# Side-chain swaps in a nanobody against diadenosine tetraphosphate hydrolase

Target, diadenosine tetraphosphate hydrolase: MATLFTKIIEGEIPGRFVWSDETCVAFLTIEPLTDGHTMVVPRAEIEQWTDADEQTWTHLQRVAGTIGRAQQAEWEAPRVGMLLEGFLVPHLHIHTWPAFSPDDFDPHAPMRDVTDERFDESAERLRSRLRADGHGDHVPGPGPLPA

Starting nanobody, numbered sequentially along the chain: QVQLQESGGGLVMTGGSLRLSCAVSGRTLDKLLIAWFRQAPGKEREFVSGMRWSDGSTYSADSVKDRFTISRDKTKNTVYLQMNSLKPEDTAVYYCAAGPAEVAQNPGNELYYDYWGQGTQVTVSS

Here is the predicted structure of the unmutated complex.
């Protein structure tokens, strides 16, 4: 059966995408630690990062780095957090988020009551920064990914 | 893994009350959206009420929001559905379901829920 993240990639479930290439996508979580909190997800249903082959793993790290640098610049964050967990959704996902203090590193204390408008704003800020960084070919618009 | 076990279904008269329980096992409850769905014979499964475990926020279908209340007991890792003023149209198999809150923008959409219990029958007689 398709994983929840495959359903998001295929458009059965909505997502706020900021990146798409042949290997992976990236979209916002709706339980963010900070605005702009993003997950980088391979299109292949790889359960955990230790199962990924070297080519896929290296590509995911490059994309996470590209997104992290955009997050840092756009939010003027002193750090960018990075986390792999995977206990709930058995589909590899790399979390990246702008971080302003050690308190932003508690995955059990996400932001509360974030509006759809705030999520949309954060997604577009990150998309615009990624385009400005030269990655426009990989930055989708709002809405589902093209087929 | 998340496992869900419903209990508390049964036969009740119109106007009566019933409380359903859903015991949730797993170590990631604080990241779950947990919901009740129901399916009457010959009908599509429909959303009843849901709850974000982490902050206790709740969501209910308009048809039940004045009569049904979802709640939790954090010490027993259990979610409850209190059903009051029951009507014959509430007769259905009630399912407890769970999915990752981090992507569930529309908690009423069953596609967000990867984990399902076996269901418990609720029958409301006149």
């Amino acid at each position: 059966m398709a994983t929840l993240f495959t359903k998001i990639i295929e458009g059965e479930i909505p997502g706020r995408f900021v990146w798409s290439d042949e290997t992976c996508v990236a979209f916002l979580t709706i339980e963010p630690l900070t605005d702009g909190h993003t997950m980088v997800v391979p299109r292949a249903e790889i359960e955990q990062w230790t199962d990924a082959d070297e080519q896929t793993w290296t590509h995911l790290q490059r994309v996470a780095g590209t997104i992290g640098r955009a997050q840092q610049a756009e939010w003027e964050a002193p750090r960018v957090g990075m986390l792999l967990e995977g206990f709930l959704v058995p589909h590899l996902h790399i979390h990246t988020w702008p971080a302003f203090s050690p308190d932003d590193f508690d995955p059990h204390a996400p932001m509360r009551d974030v509006t759809d408008e705030r999520f949309d704003e954060s997604a577009e800020r990150l998309r615009s920064r990624l385009r400005a960084d030269g990655h426009g070919d990989h930055v989708p618009g709002p809405g589902p990914l093209p087929a | 893994q998340v496992q869900l076990q419903e209990s508390g279904g049964g036969l009740v008269m119109t106007g009566g009350s019933l409380r359903l329980s859903c015991a949730v096992s797993g170590r990631t409850l604080d990241k779950l959206l947990i919901a009740w769905f129901r399916q009457a014979p010959g009908k599509e499964r429909e959303f009843v009420s849901g709850m974000r475990w982490s902050d206790g926020s709740t969501y209910s279908a308009d048809s039940v929001k004045d009569r049904f209340t979802i709640s939790r007991d954090k010490t027993k890792n259990t979610v409850y559905l209190q059903m009051n003023s029951l009507k014959p149209e509430d007769t259905a198999v009630y399912y407890c379901a769970a999915g990752p809150a981090e992507v569930a923008q529309n908690p009423g959409n069953e596609l967000y829920y990867d984990y399902w219990g076996q269901g418990t029958q609720v029958t409301v007689s006149s």

All structures and binding outcomes here are computed, with none measured.

## S54T/D55W/Y112W

In the binder's CDR2, S54 grazes target E31 and D55 lies against target R112, while Y112 in CDR3 rests on target I13. With S54T/D55W/Y112W in place, the binder is predicted to bind far worse than the starting design, which remains the running best. No reliable pose emerges. Two bulky indoles may be hard to accommodate, but no single swap can be blamed.

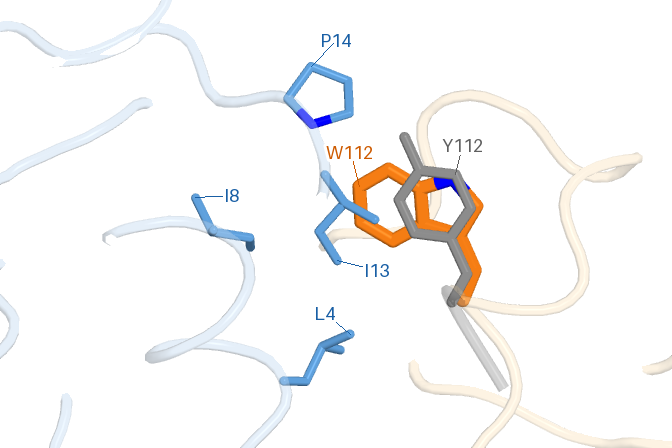
Y112W with target L4, I8, I13 and P14, showing the old side chain in gray, the new one in orange and target residues in blue. In every panel, a dashed line is a polar contact in that particular model; the text follows the consensus of the predictions, so the two can differ.

## D30N/E102I/Q105M

Binder D30, in CDR1, hydrogen-bonds to target H108. In CDR3, E102 touches target E31 and makes backbone hydrogen bonds to target T29 and I30, and Q105 leans on that same I30. These swaps push predicted binding downward and are dropped. The model cannot place this variant with confidence, so the cause stays unclear.

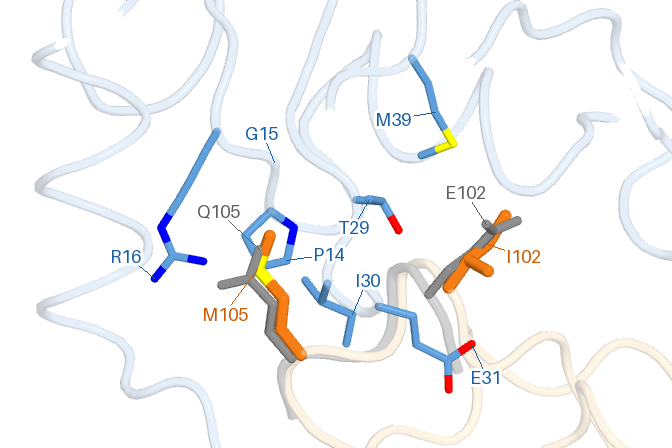
E102I and Q105M with target P14, G15, R16, T29, I30, E31 and M39.

## E102F

Binder E102 holds its backbone against target T29 and I30, with its acidic side chain beside target E31. The E102F variant is predicted to outperform the running best and takes its place. The backbone bonds survive, and the ring packs against target F5, E31, M39, L88 and V89. Binder A101 loses touch with target E31, while binder K31 picks up target L88. The likely gain comes from filling a largely hydrophobic pocket and removing a carboxylate from beside another.

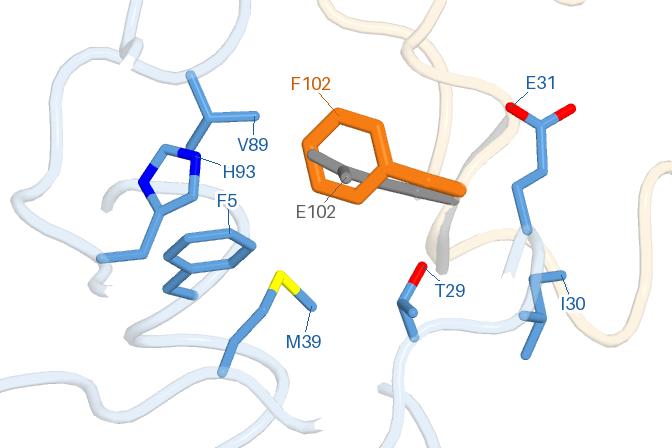
E102F with target F5, T29, I30, E31, M39, V89 and H93.

## L32P/Q105R/L111R

Binder L32 in CDR1 sits on target L88, while in CDR3, Q105 contacts target P14 and I30, and L111 contacts target I13. What these swaps produce is much weaker predicted binding, with no trustworthy pose, and they are set aside. Arginines plausibly suit these nonpolar contacts poorly, and proline could distort CDR1.

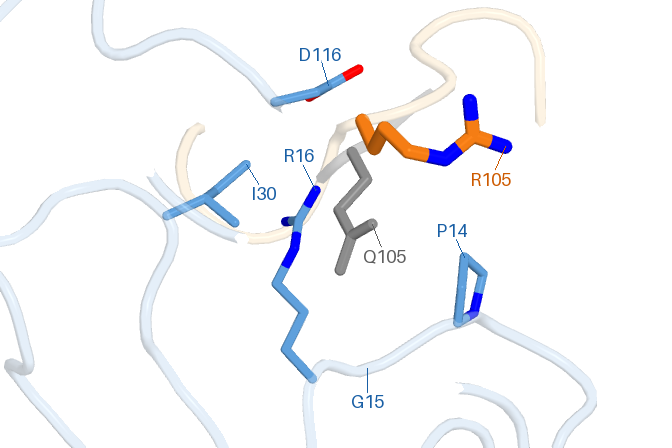
Q105R, laid onto the earlier design's pose, with target P14, G15, R16, I30 and D116.

## K31I/P100D

Binder K31 forms a salt bridge with target E85 and touches target L88. Binder P100, in CDR3, nestles against target L4, L88 and V89. For K31I/P100D, modelled binding is sharply diminished, and the running best stands. There is no dependable pose, but losing an ion pair while putting a carboxylate among aliphatic side chains could be costly.

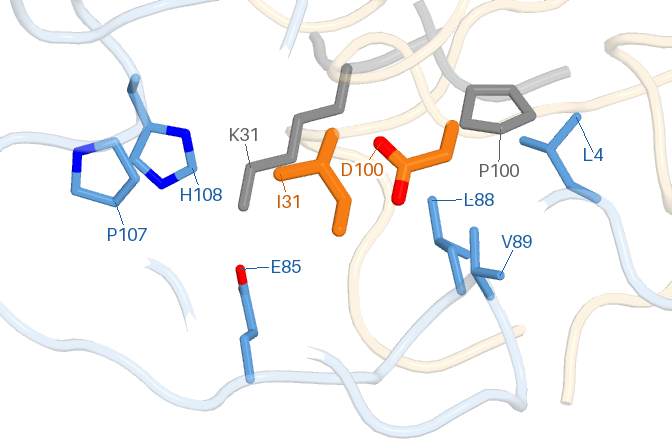
K31I and P100D with target L4, E85, L88, V89, P107 and H108.

## S54P/Y112K/D114Q

Binder S54 just brushes target R112, binder Y112 covers target I13, and binder D114 in CDR3 only skims target L4 and K7. With these swaps, the binder is expected to bind far worse, so none is kept. Docking is too uncertain to give contacts. Proline may strain CDR2, and lysine may be a poor cover for an isoleucine.

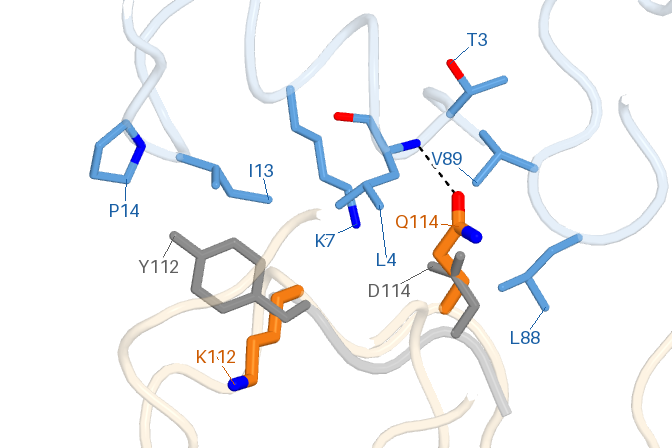
D114Q and Y112K with target T3, L4, K7, I13, P14, L88 and V89.

## T28L/Q105M

Binder T28 in CDR1 touches target L88, and binder Q105 lies over target P14 and I30. The pair moves predicted binding upward and joins E102F in the running best. L28 now spans target F87 and L88, and M105 adds target G15 to the glutamine's contacts. Both swaps replace polar groups with hydrophobic ones, which probably suits these surfaces, though their shares cannot be separated.

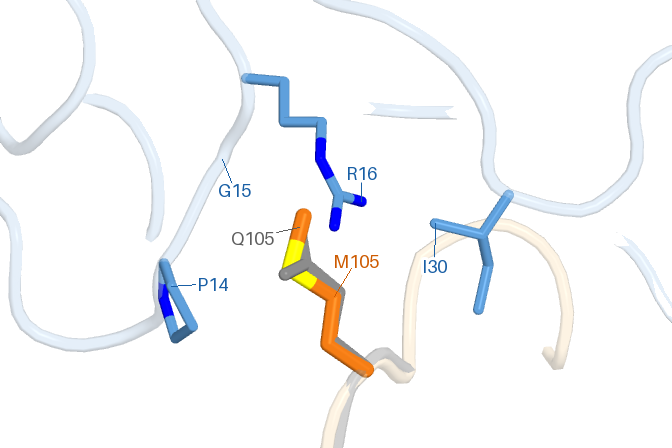
Q105M with target P14, G15, R16 and I30.

## L28I/S54D/D55E

Binder L28 lies across target F87 and L88. In CDR2, S54 lightly touches target E31 and R112, and D55 rests on that arginine. This variant fares far worse than the running best in the prediction and is discarded. No convincing pose is found. The swaps look mild, but isoleucine branches closer to the backbone, and an added acid might repel target E31.

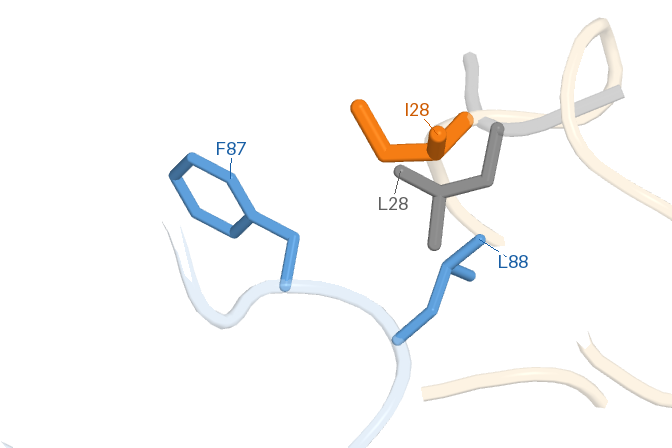
L28I with target F87 and L88.

## P100A/Y112S

Binder P100 contacts target L4, L88 and V89, and binder Y112 contacts target I13. The result of shrinking both is weaker predicted binding, so the running best is unchanged.

A100 retains only target L88, and S112 hardly reaches target L4 and I13. Elsewhere, binder K31 hydrogen-bonds to the backbone of target P107, and target K7 gains a backbone hydrogen bond from binder L111 and a salt bridge with binder D114. These apparently do not make up for the lost packing here.

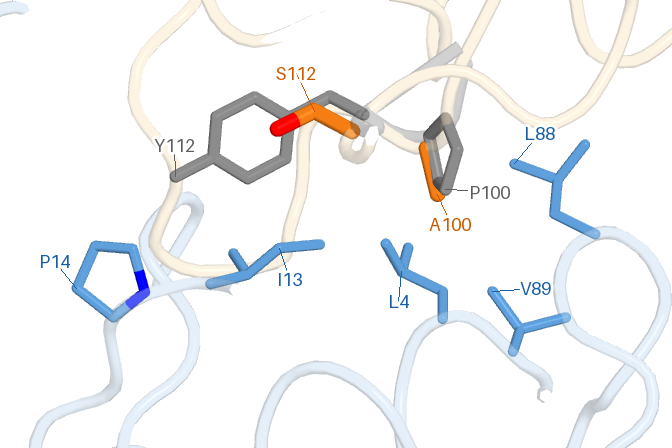
P100A and Y112S with target L4, I13, P14, L88 and V89.

## K31H/F102N

Binder K31 pairs with target E85 and leans on target L88, while binder F102 sits among target F5, E31, M39 and V89. For K31H/F102N, computed binding is greatly reduced, no pose is reliable, and neither swap stays. A small polar asparagine would probably leave the pocket underfilled, and a mostly neutral histidine is a weak substitute in a salt bridge.

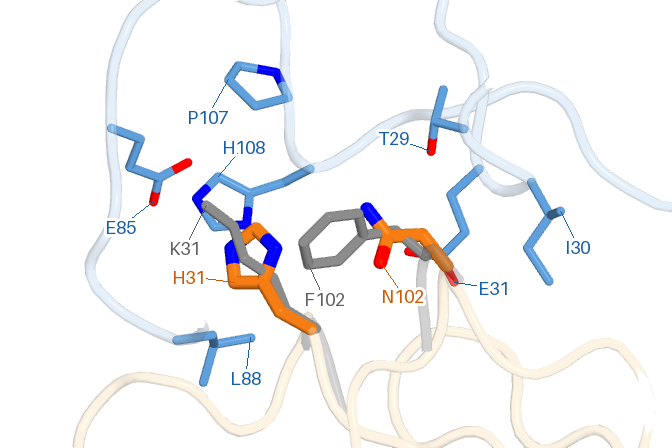
F102N and K31H, laid onto the earlier design's pose, with target T29, I30, E31, E85, L88, P107 and H108.

## L28F/F102I

Binder L28 covers target F87 and L88, and binder F102 occupies the pocket by target M39. With the aromatic and aliphatic roles exchanged, the binder is predicted to bind worse, and the running best holds. F28 touches the same partners as leucine. I102 keeps the backbone bonds and target F5, E31 and M39, but loses target V89. That suggests the pocket rewards the ring's reach, although F28 may also contribute.

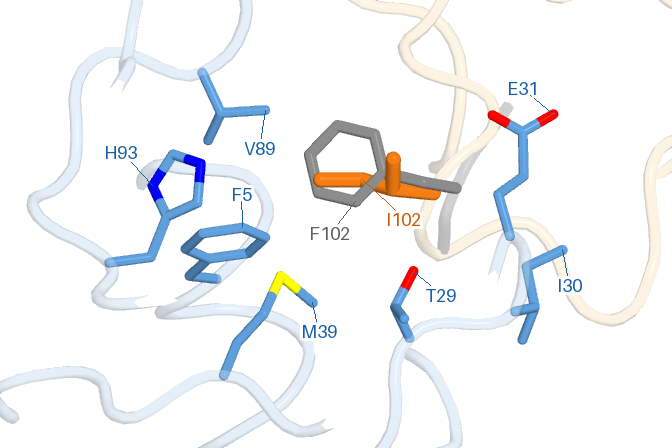
F102I with target F5, T29, I30, E31, M39, V89 and H93.

## L32F/D55P

Binder L32 rests on target L88, and binder D55 on target R112. These swaps send predicted binding down and are not retained. Both new residues keep the old partners, but binder K31 trades its salt bridge with target E85 for a hydrogen bond to the backbone of target P107. That shift, or the loss of an acid beside the arginine, may explain the drop.

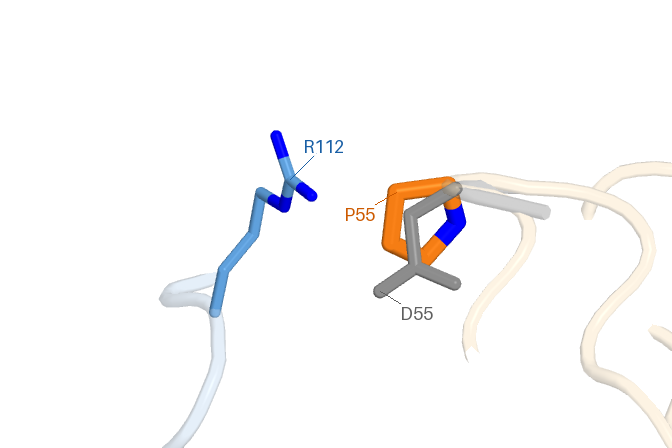
D55P with target R112.

## Y112S

Binder Y112 lays its ring on target I13. The Y112S variant is predicted to perform worse than the running best, so tyrosine stays. Serine makes only glancing contact with target L4 and I13. Since the swap stands alone, lost cover over I13 is the natural explanation in this background.

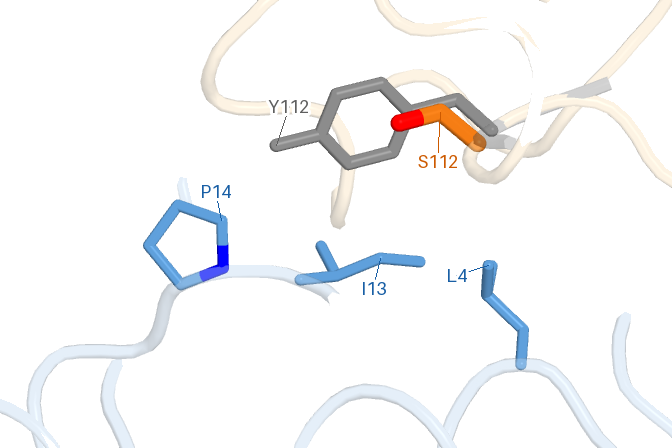
Y112S with target L4, I13 and P14.

## L28P/A104T/L111Q

Binder L28 contacts target F87 and L88. In CDR3, A104 grazes target I30 and L111 sits on target I13. What this combination yields is far weaker modelled binding, without a credible pose, and it is dropped. Removing leucines from two separate hydrophobic patches is a plausible cause.

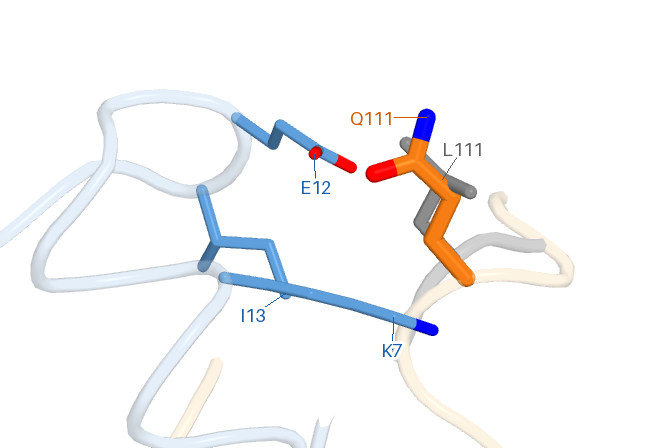
L111Q with target K7, E12 and I13.

## P100A/A104M/Y112S

Binder P100 touches target L4, L88 and V89, binder A104 skims target I30, and binder Y112 covers target I13. For this variant, predicted binding is enhanced, and all three swaps enter the running best.

As before, A100 keeps only target L88, S112 makes little contact, and target K7 engages the backbone of binder L111 and the carboxylate of binder D114. The only sequence difference from P100A/Y112S is A104M, so methionine tips the balance in this background. Yet M104 still only skims target I30, and the contacts do not explain its effect.

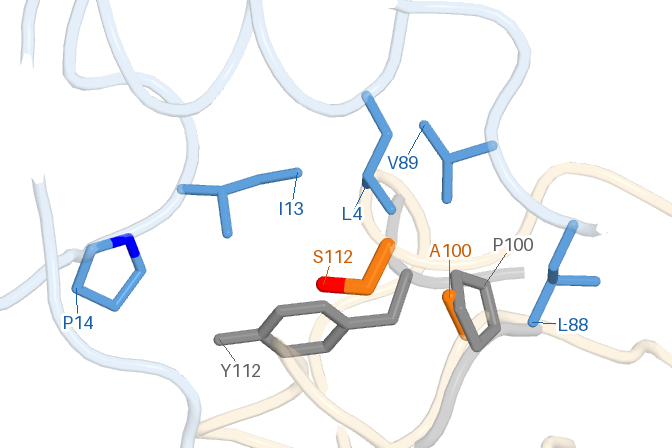
P100A and Y112S with target L4, I13, P14, L88 and V89.

## F102Y/M104E/M105L

Binder F102 is now surrounded by target F5, E31, M39, V89 and H93. Binder M104 brushes target I30, and binder M105 runs along target P14, G15 and R16. With these swaps, the binder is expected to bind much worse, and the running best remains. The pose is unresolved. A hydroxyl might crowd the pocket, and glutamate or a branched leucine might poorly replace a flexible methionine.

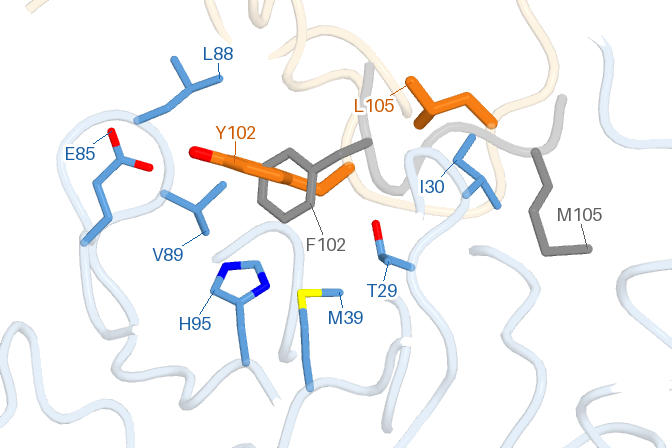
F102Y and M105L with target T29, I30, M39, E85, L88, V89 and H95.

## N106D/N109L/D114Q

In the binder's CDR3, N106 has no consistent target partner, N109 grazes target E12 and I13, and D114 forms a salt bridge with target K7. The swaps lift predicted binding, and this variant becomes the running best.

D106 still lacks a steady contact, but L109 packs against target I13 and Q114 against target L4. The salt bridge goes, as does binder L111's backbone bond to target K7. New packing seems to outweigh those losses, with leucine perhaps restoring cover that Y112S removed, though no swap is isolated.

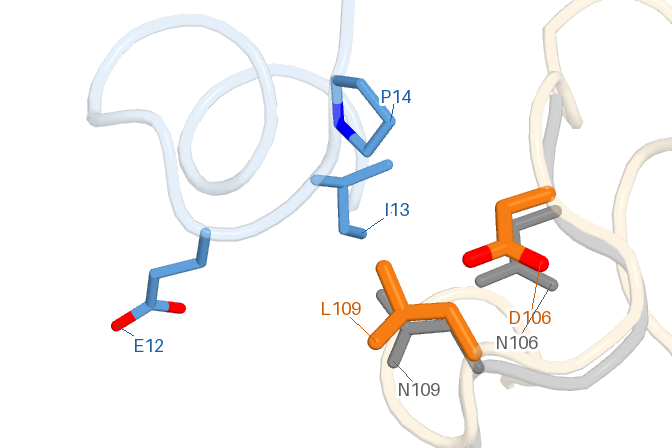
N109L and N106D with target E12, I13 and P14.

## M104W/M105V

Binder M104 lightly touches target I30, and binder M105 follows target P14, G15 and R16. This variant falls far below the running best in predicted binding and is not kept. With no secure pose, the reason is a guess: tryptophan may be too bulky, or valine too short to follow the target loop.

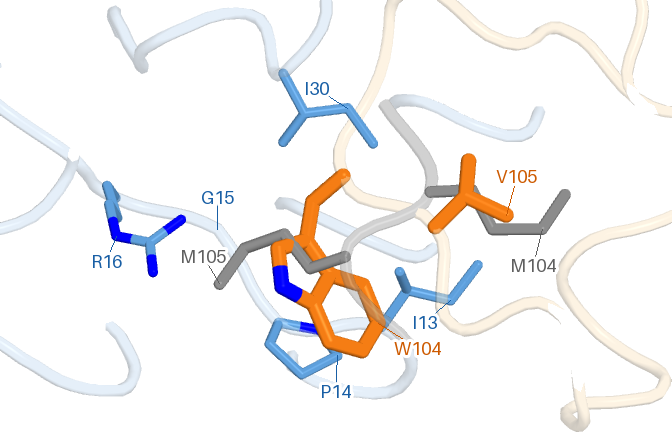
M105V and M104W with target I13, P14, G15, R16 and I30.

## The overall best

The best design carries T28L/P100A/E102F/A104M/Q105M/N106D/N109L/Y112S/D114Q. It is predicted to bind far better than the starting nanobody, and its modelled interface is confident.

Final sequence: QVQLQESGGGLVMTGGSLRLSCAVSGRLLDKLLIAWFRQAPGKEREFVSGMRWSDGSTYSADSVKDRFTISRDKTKNTVYLQMNSLKPEDTAVYYCAAGAAFVMMDPGLELSYQYWGQGTQVTVSS

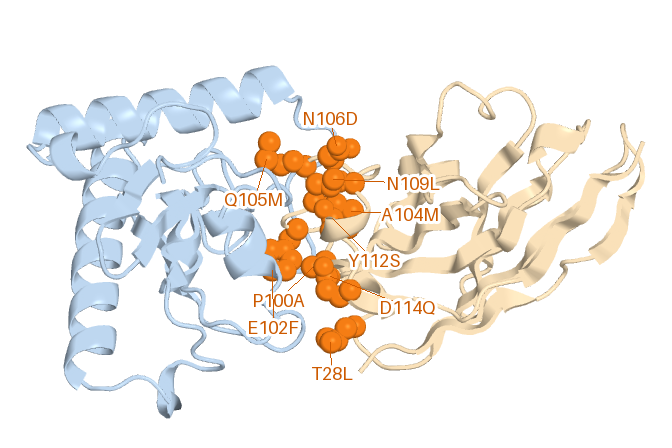
The whole final complex, with the target in pale blue, the binder in pale orange and side chains that differ from the start as orange spheres.

## What this target wants from a binder

The predictions favor a mainly hydrophobic interface centered on CDR3. The clearest preference is phenylalanine at binder position 102, packed among target F5, E31, M39, L88, V89 and H93, with backbone bonds to target T29 and I30. Beside it, binder V103 meets target L4, F5, I8 and M39.

Around that core, they favor binder leucines at 28 and 32 over the target's F87–L88 patch, leucines at 109 and 111 on target I13, and methionine at 105 along target P14 to R16. Methionine at binder 104 helps alongside A100 and S112, for unclear reasons. Binder Q114 rests on target L4. The polar side-chain links come from binder aspartates, with D30 hydrogen-bonded to target H108 and D55 salt-bridged to target R112.

The predictions argue against charges on the hydrophobic patches, new prolines in CDR1 or CDR2, smaller or more polar residues at binder 102, and trimming binder Y112 on its own. Most of these warnings come from combined swaps, so they are less certain than the case for F102.